A minibinder on the edge of a bacterial PilZ domain

The surface covered by the binder was a patch of strands and loops on a bacterial PilZ domain-containing protein. It offered exposed backbone, hydrophobic side chains, several lysines and an aspartate. All the structures and binding effects described here were inferred by computation, and none was observed.

The target sequence: MKKPLFEIEDLDDTNRGEYRVTPSDDDHIKLIIAGKTVEVENISANGIAFKFVGNVKKATYKVTLEIGNSEKHRIECAIKVLRQAAPTYSGVLIDLSALDSKLIGQFIISSQKRAIRSGTAE

The starting binder, of 65 residues: SKELMKEILRLYEKYKDKDPDAAFLYNLIMGGEDDDDENFRIYRKFKNQPELFELYDLLHEYGMQ

In silico complex, binder last:
């Protein structure tokens, strides 16, 4: 309950250390927050930035995240929204199982490799 | 939508006298208030209770409109 002394919003070290990937057209990613499909801006190991035309509060929302390439993986978790810059918002993913965290990590690596290949493909 | 509010009210009426946090969450969302600490507390409480979590999820869907 004591928010000011332990404010998670100050996770700058975590945000600085996290590589964020902007999914390409070849990446399958679908983000549903509280029953609403939102547009993914970027994703990292434990955070997502997204766009939504509507009223997103600094609250915790149920999340369904679908990711993959040839095989889709469905992840049920939550997002604690930390930044509001309408129509762009961002937050940290919580209640991820170890398997789900691994799947997100694998997706990020695959997307990063694909982006490098596209940037160097002549 | 009318369908979303109908289901919210069904679950709210079922639980408002059984768990005061159902009523508190309803008033928080319908009042347009921001209280991320209380929201997170209620998330943790409701997430493993299927109908209360459905109420939680529907209220947040409504608030995002």
């Amino acid at each position: 309950m004591k928010k000011p002394l332990f404010e998670i919003e100050d996770l700058d070290d975590t945000n600085r250390g996290e590589y964020r990937v902007t999914p390409s057209d070849d990446d399958h990613i679908k983000l549903i927050i509280a029953g609403k499909t939102v547009e993914v801006e970027n994703i990292s190991a434990n955070g997502i930035a997204f766009k939504f035309v509507g009223n997103v509060k600094k609250a915790t929302y149920k999340v369904t995240l679908e990711i993959g390439n040839s095989e889709k993986h469905r992840i049920e978790c939550a997002i604690k929204v930390l930044r509001q810059a309408a129509p762009t918002y961002s937050g940290v993913l919580i209640d991820l199982s170890a398997l789900d965290s691994k799947l997100i990590g694998q997706f990020i690596i695959s997307s990063q490799k694909r982006a490098i290949r596209s940037g160097t493909a002549e | 939508s009318k369908e979303l509010m109908k289901e919210i009210l069904r679950l709210y009426e079922k639980y408002k006298d059984k768990d005061p946090d159902a009523a508190f969450l309803y008033n928080l969302i319908m009042g347009g208030e921001d209280d991320d600490d209380e929201n997170f507390r209620i998330y943790r409480k409701f997430k493993n209770q299927p109908e209360l979590f459905e109420l939680y999820d529907l209220l947040h869907e409504y608030g995002m409109q």

The binder met this patch mainly through its third and fourth helices and its tail. Each mutant was made from the best design so far, the incumbent, and compared with it. Mutations always refer to the binder.

The first mutant was N39Q+H60Q. In helix 3, N39 touched the target's A59 and hydrogen-bonded to the backbone of its T60; in helix 4, H60 rested against the target's Y61. The pair was predicted to be severely damaging, leaving no reliable pose. A longer amide may have overshot the backbone, or the lost ring may have mattered.

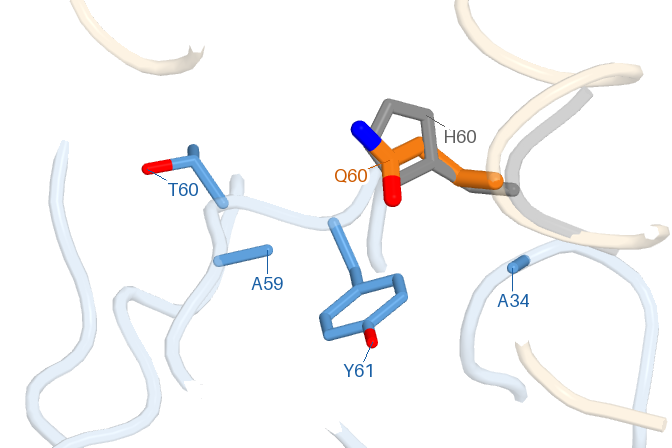
H60Q near the target's A59, T60 and Y61, with the old side chain gray, the new one orange and target residues blue. Throughout, dashed lines are the polar contacts of just the one model drawn; a bond that most other predictions lack is treated as absent in the text.

R44H+Y56K replaced an arginine salt-bridged to the target's D95 and a helix 4 tyrosine that lay against the target's T60, hydrogen-bonding to its backbone. This was predicted to be highly damaging, and the complex became uncertain. Histidine is short and mostly neutral, while lysine probably could not stand in for the phenol.

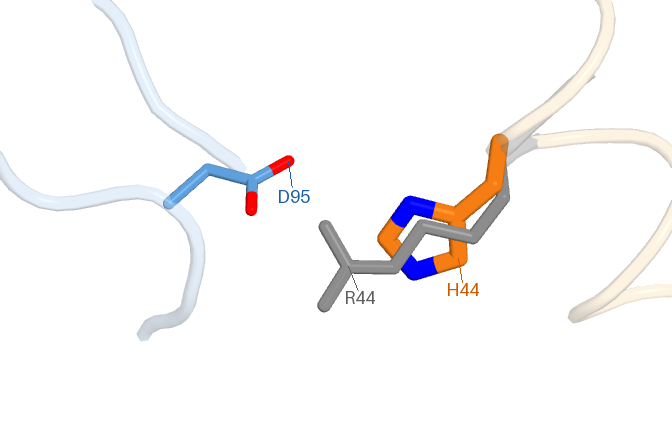
R44H beside the target's D95.

Next came D37A+K47G, both in helix 3. D37 had no lasting target contact, whereas K47 made a second salt bridge to the target's D95. The predicted damage was large, with no dependable pose. Glycine removed the charge and may also have loosened the helix.

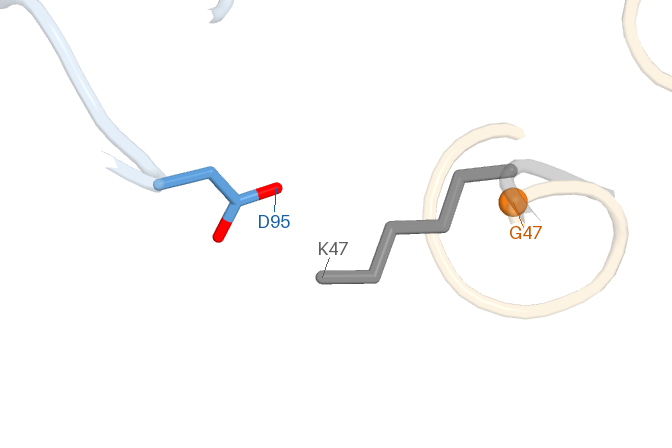
K47G beside the target's D95.

In Y43Q+E61I, the helix 3 tyrosine had touched the target's T60, A78, I94 and D95, hydrogen-bonding to the last. The helix 4 glutamate had lain against the target's A34 and K36. Together the mutations were predicted to be very damaging. No convincing complex formed, perhaps for want of the ring, the acid or both.

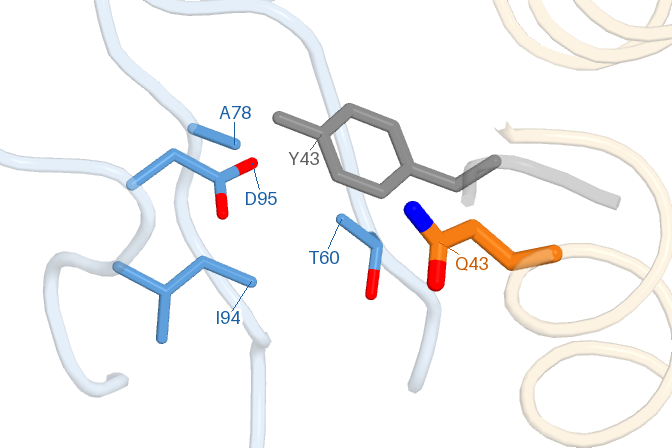
Y43Q among the target's T60, A78, I94 and D95.

E61K alone reversed the charge beside the target's A34 and K36. It was predicted to be severely damaging, and the binder found no settled position. Repulsion from that target lysine was a plausible cause.

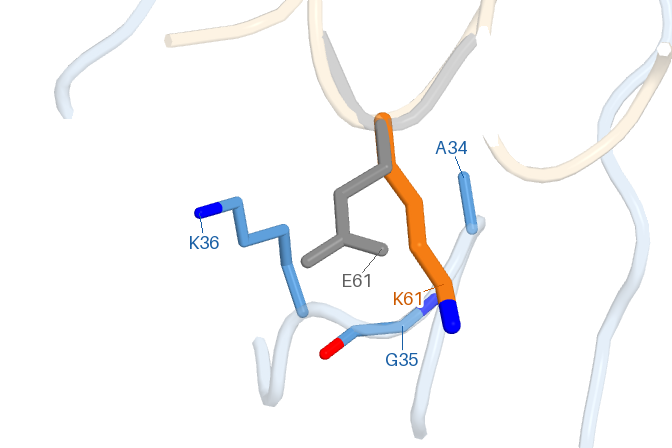
E61K near the target's A34, G35 and K36.

Y43R put a positive charge in place of the ring that spanned the target's T60, A78, I94 and D95. The prediction was of heavy damage, without a trustworthy pose. Arginine might have paired with the aspartate, but apparently it could not replace the tyrosine's broad packing.

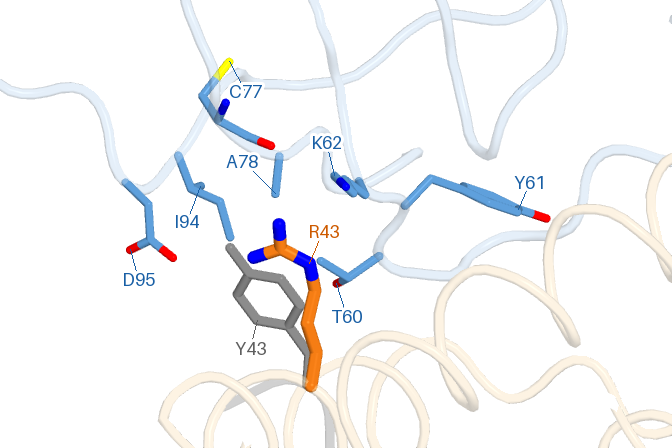
Y43R among the target's T60, A78, I94 and D95.

E61Q+M64Y neutralized the glutamate near the target's K36 and enlarged a methionine in the tail. M64 had nestled among the target's I33, K36, F52 and Y61, with a backbone hydrogen bond to its N55. This was predicted to be strongly damaging, the pose again unresolved. A rigid ring may have fitted that hollow poorly, or the charge may have been missed.

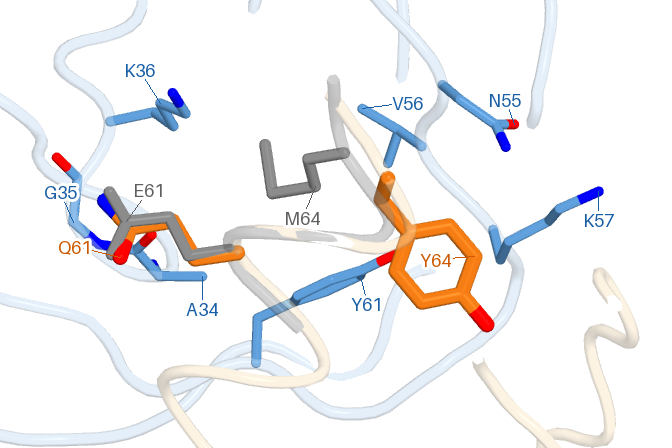
E61Q+M64Y near the target's A34, K36, N55 and Y61.

Y56H+M64G shortened the ring on the target's T60 and removed the side chain that met its I33, F52 and Y61. Severe damage was predicted, with no credible complex. Histidine probably fell short of the backbone, and glycine had nothing to fill the hollow with.

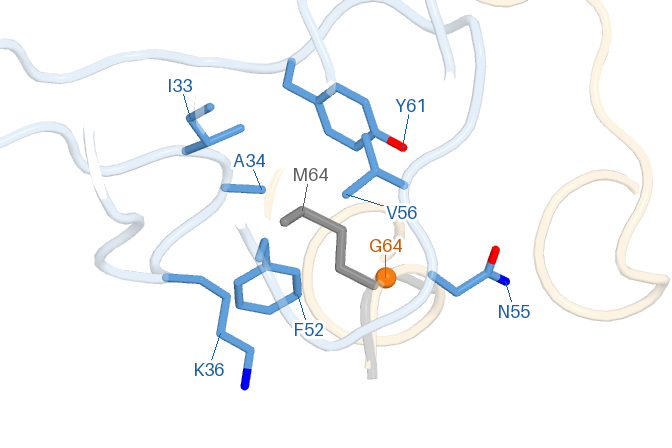
M64G near the target's I33, F52 and Y61.

M5K+G63A changed a helix 1 methionine with no persistent target contact and a helix 4 glycine whose backbone hydrogen-bonded to the target's N55. The pair was predicted to be advantageous and became the incumbent. K5 stayed clear of the target, while A63 touched the target's K57. The binder's N39 moved its hydrogen bond to the backbone of target K58, and the binder's F40 shifted from target T60 and I94 toward K58 and A59. Alanine may have steadied the end of the helix, though neither mutation was tested alone.

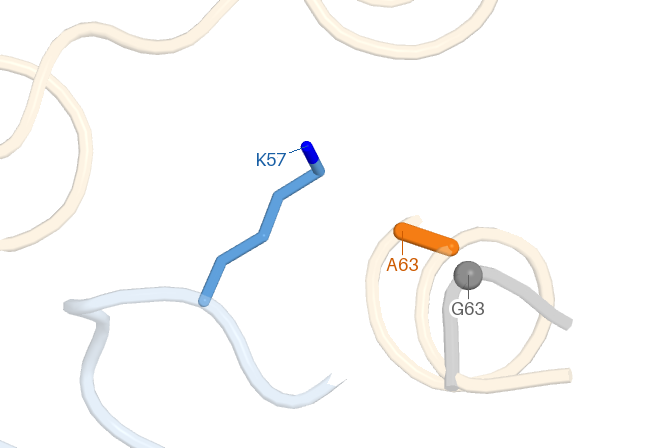
G63A beside the target's K57.

F40D+M64A altered two hydrophobic contacts: F40 in helix 3 now lay against the target's K58, A59, K80 and L82, and M64 against its I33, K36, F52 and Y61. The result was predicted to be highly damaging, and no firm pose emerged. Nearby lysines evidently could not make up for so much lost nonpolar surface.

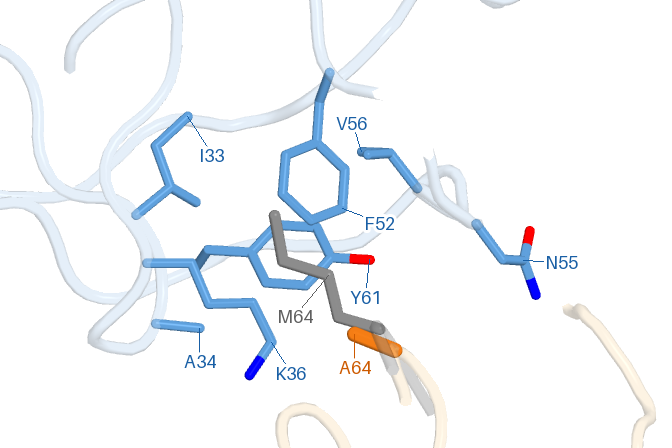
M64A near the target's I33, F52 and Y61.

D36N+F40M neutralized a helix 3 aspartate touching the target's K58 and made the phenylalanine on the same lysine flexible. It was predicted to be badly damaging, leaving the placement in doubt. Either charge attraction or the flat ring could have been the important loss.

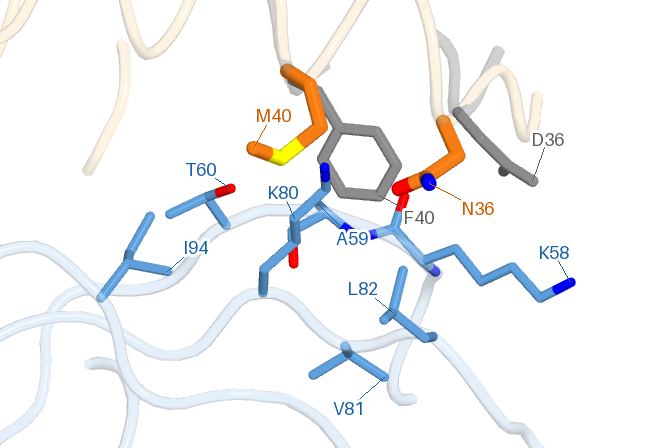
D36N+F40M near the target's K58, A59, K80 and L82.

Y43F+Y56L removed two hydroxyls, from tyrosines that hydrogen-bonded to the target's D95 and T60 backbone, respectively. The predicted effect was severely damaging, with no reliable complex. Both replacements were hydrophobic, which suggested that greasiness alone was insufficient at one or both sites.

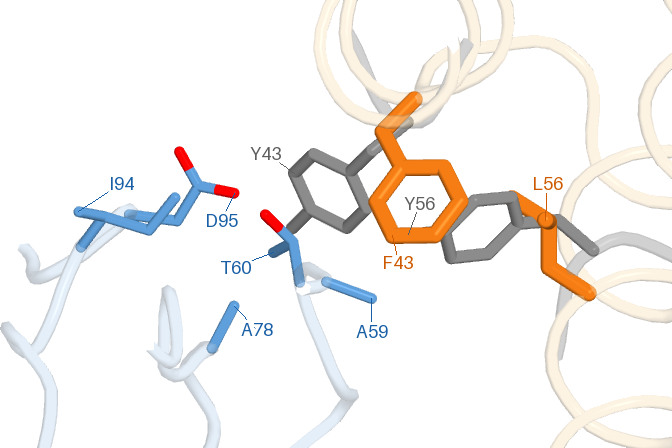
Y43F+Y56L near the target's T60, A78, I94 and D95.

N39F+F40V exchanged the amide bonded to the target's K58 backbone for a ring, and shrank the neighboring ring on the target's K80 and L82. This was predicted to be very damaging, and the pose was lost. Phenylalanine could not make that bond, and valine probably covered too little.

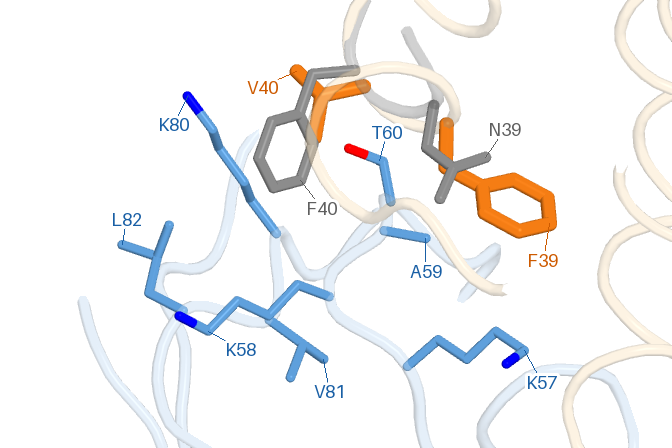
N39F+F40V near the target's K58, A59, K80 and L82.

Y43L+Q65R replaced the tyrosine on the target's T60, A78 and D95, along with a terminal glutamine that only grazed its K36 and N55. Major damage was predicted, without a secure pose. Leucine lacked the hydroxyl, and arginine may have been unwelcome near a lysine.

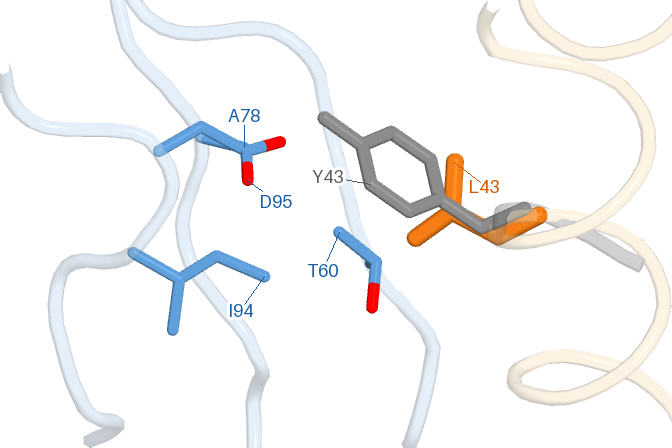
Y43L among the target's T60, A78, I94 and D95.

H60L+M64S changed two residues that touched the target's Y61, the methionine also reaching its I33, K36 and F52. The pair was predicted to be strongly damaging, giving no convincing arrangement. Small, polar serine seemed ill suited to the hollow, although the leucine's share could not be separated.

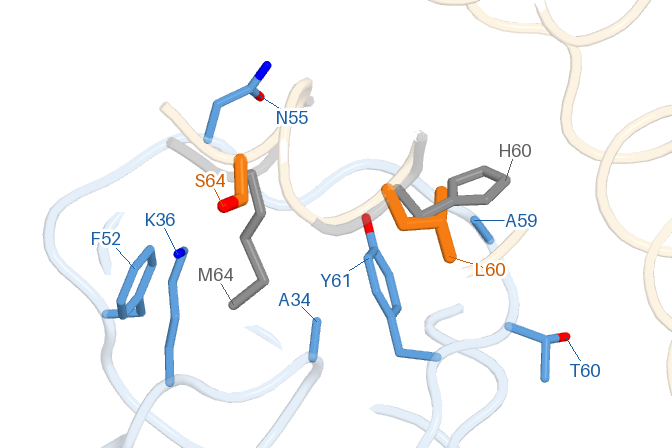
H60L+M64S near the target's F52, A59 and Y61.

D57N neutralized a helix 4 aspartate lying against the target's K62. It was predicted to be advantageous, and this mutant became the incumbent. Asparagine kept the contact, the binder's N39 returned to the backbone of target T60, and the binder's F40 left target K58 and A59. The contacts did not explain the gain, but an acid was apparently unnecessary beside this lysine.

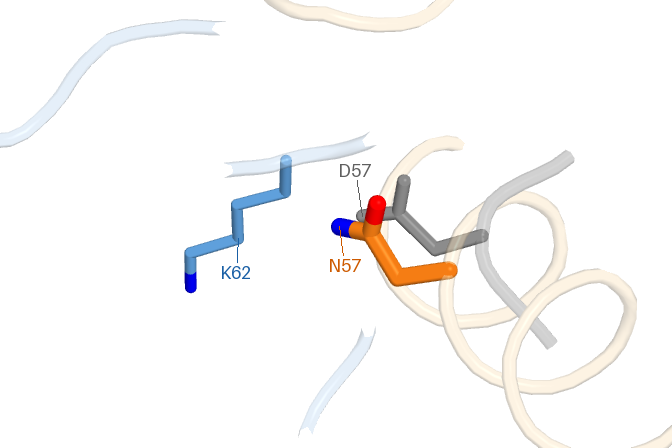
D57N beside the target's K62.

N57Y+H60L then replaced that asparagine on the target's K62 and the histidine on its Y61. The combination was predicted to be advantageous and was carried forward. Y57 touched the target's Y61 and K62, and L60 its A59 and Y61. The binder's I29 and E33 reached target K57, N39 switched back to the target's K58 backbone, and Y43 lost some packing. Broader nonpolar cover around the target's tyrosine probably helped. It also suggested that serine had been the problem in H60L+M64S.

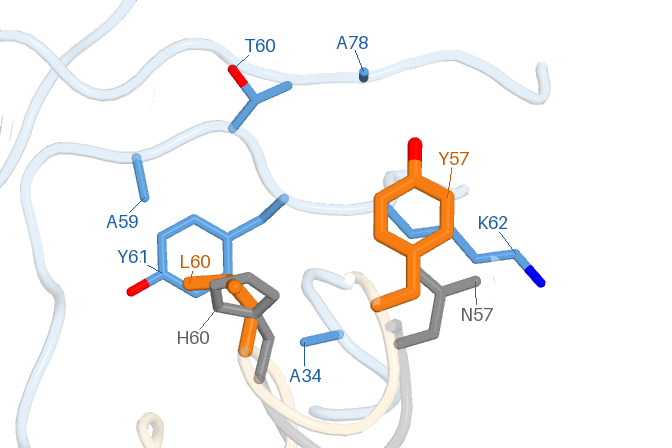
N57Y+H60L near the target's A59, Y61 and K62.

F40L+Y57N shrank the ring on the target's K58, A59, K80 and L82 and undid the tyrosine on its Y61 and K62. This was predicted to be damaging, though a pose survived, and the incumbent stayed. L40 touched only the target's T60, N57 merely brushed its K62, and the binder's Y43 and Y56 each lost a packing contact. The smaller side chains probably covered too little.

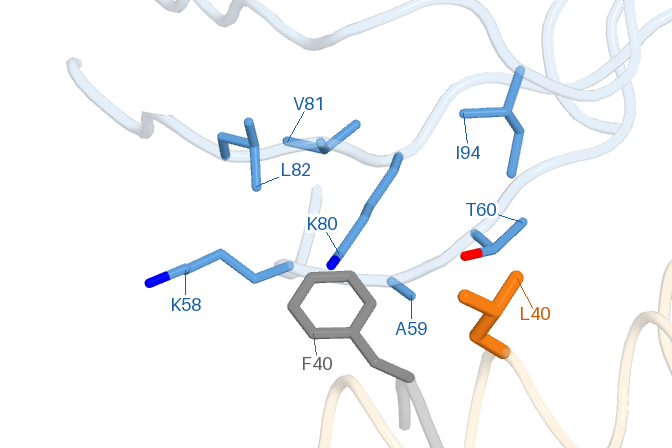
F40L near the target's K58, T60, K80 and L82.

The best design overall therefore carried M5K+D57Y+H60L+G63A. It was predicted to be far better than the start, with a confidently modelled interface.

Its sequence: SKELKKEILRLYEKYKDKDPDAAFLYNLIMGGEDDDDENFRIYRKFKNQPELFELYYLLLEYAMQ

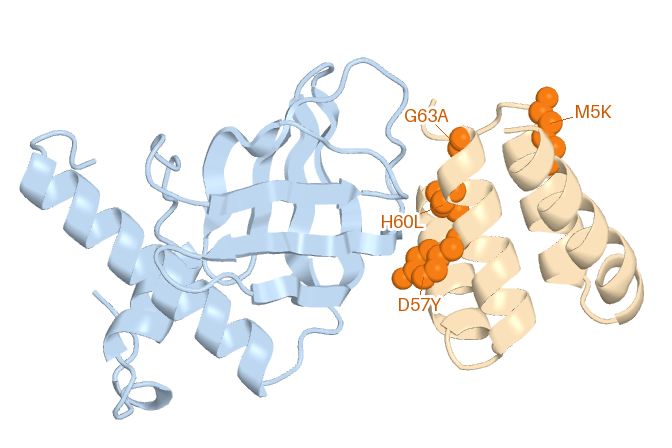
The final complex, with the target pale blue, the binder pale orange and side chains that differ from the start as orange spheres.

For this target, the predictions favored a tyrosine at binder position 43, packing near target T60 and I94 and hydrogen-bonding to D95, and an acid such as the original glutamate at position 61, near the target's A34 and K36. Arginine at the first and lysine at the second were each damaging alone.

The remaining preferences rested mostly on paired mutations and were less certain. They were for phenylalanine at 40, methionine at 64 in the target's hydrophobic hollow, asparagine at 39 and tyrosine at 56 bonding to target backbone, and lysine at 47 facing target D95. Tyrosine at 57 and leucine at 60 suited the area around target Y61, with alanine at 63 against target K57. The predictions argued against shrinking the hydrophobic anchors, giving up those hydrogen bonds, or assuming that every target lysine needed an acidic partner.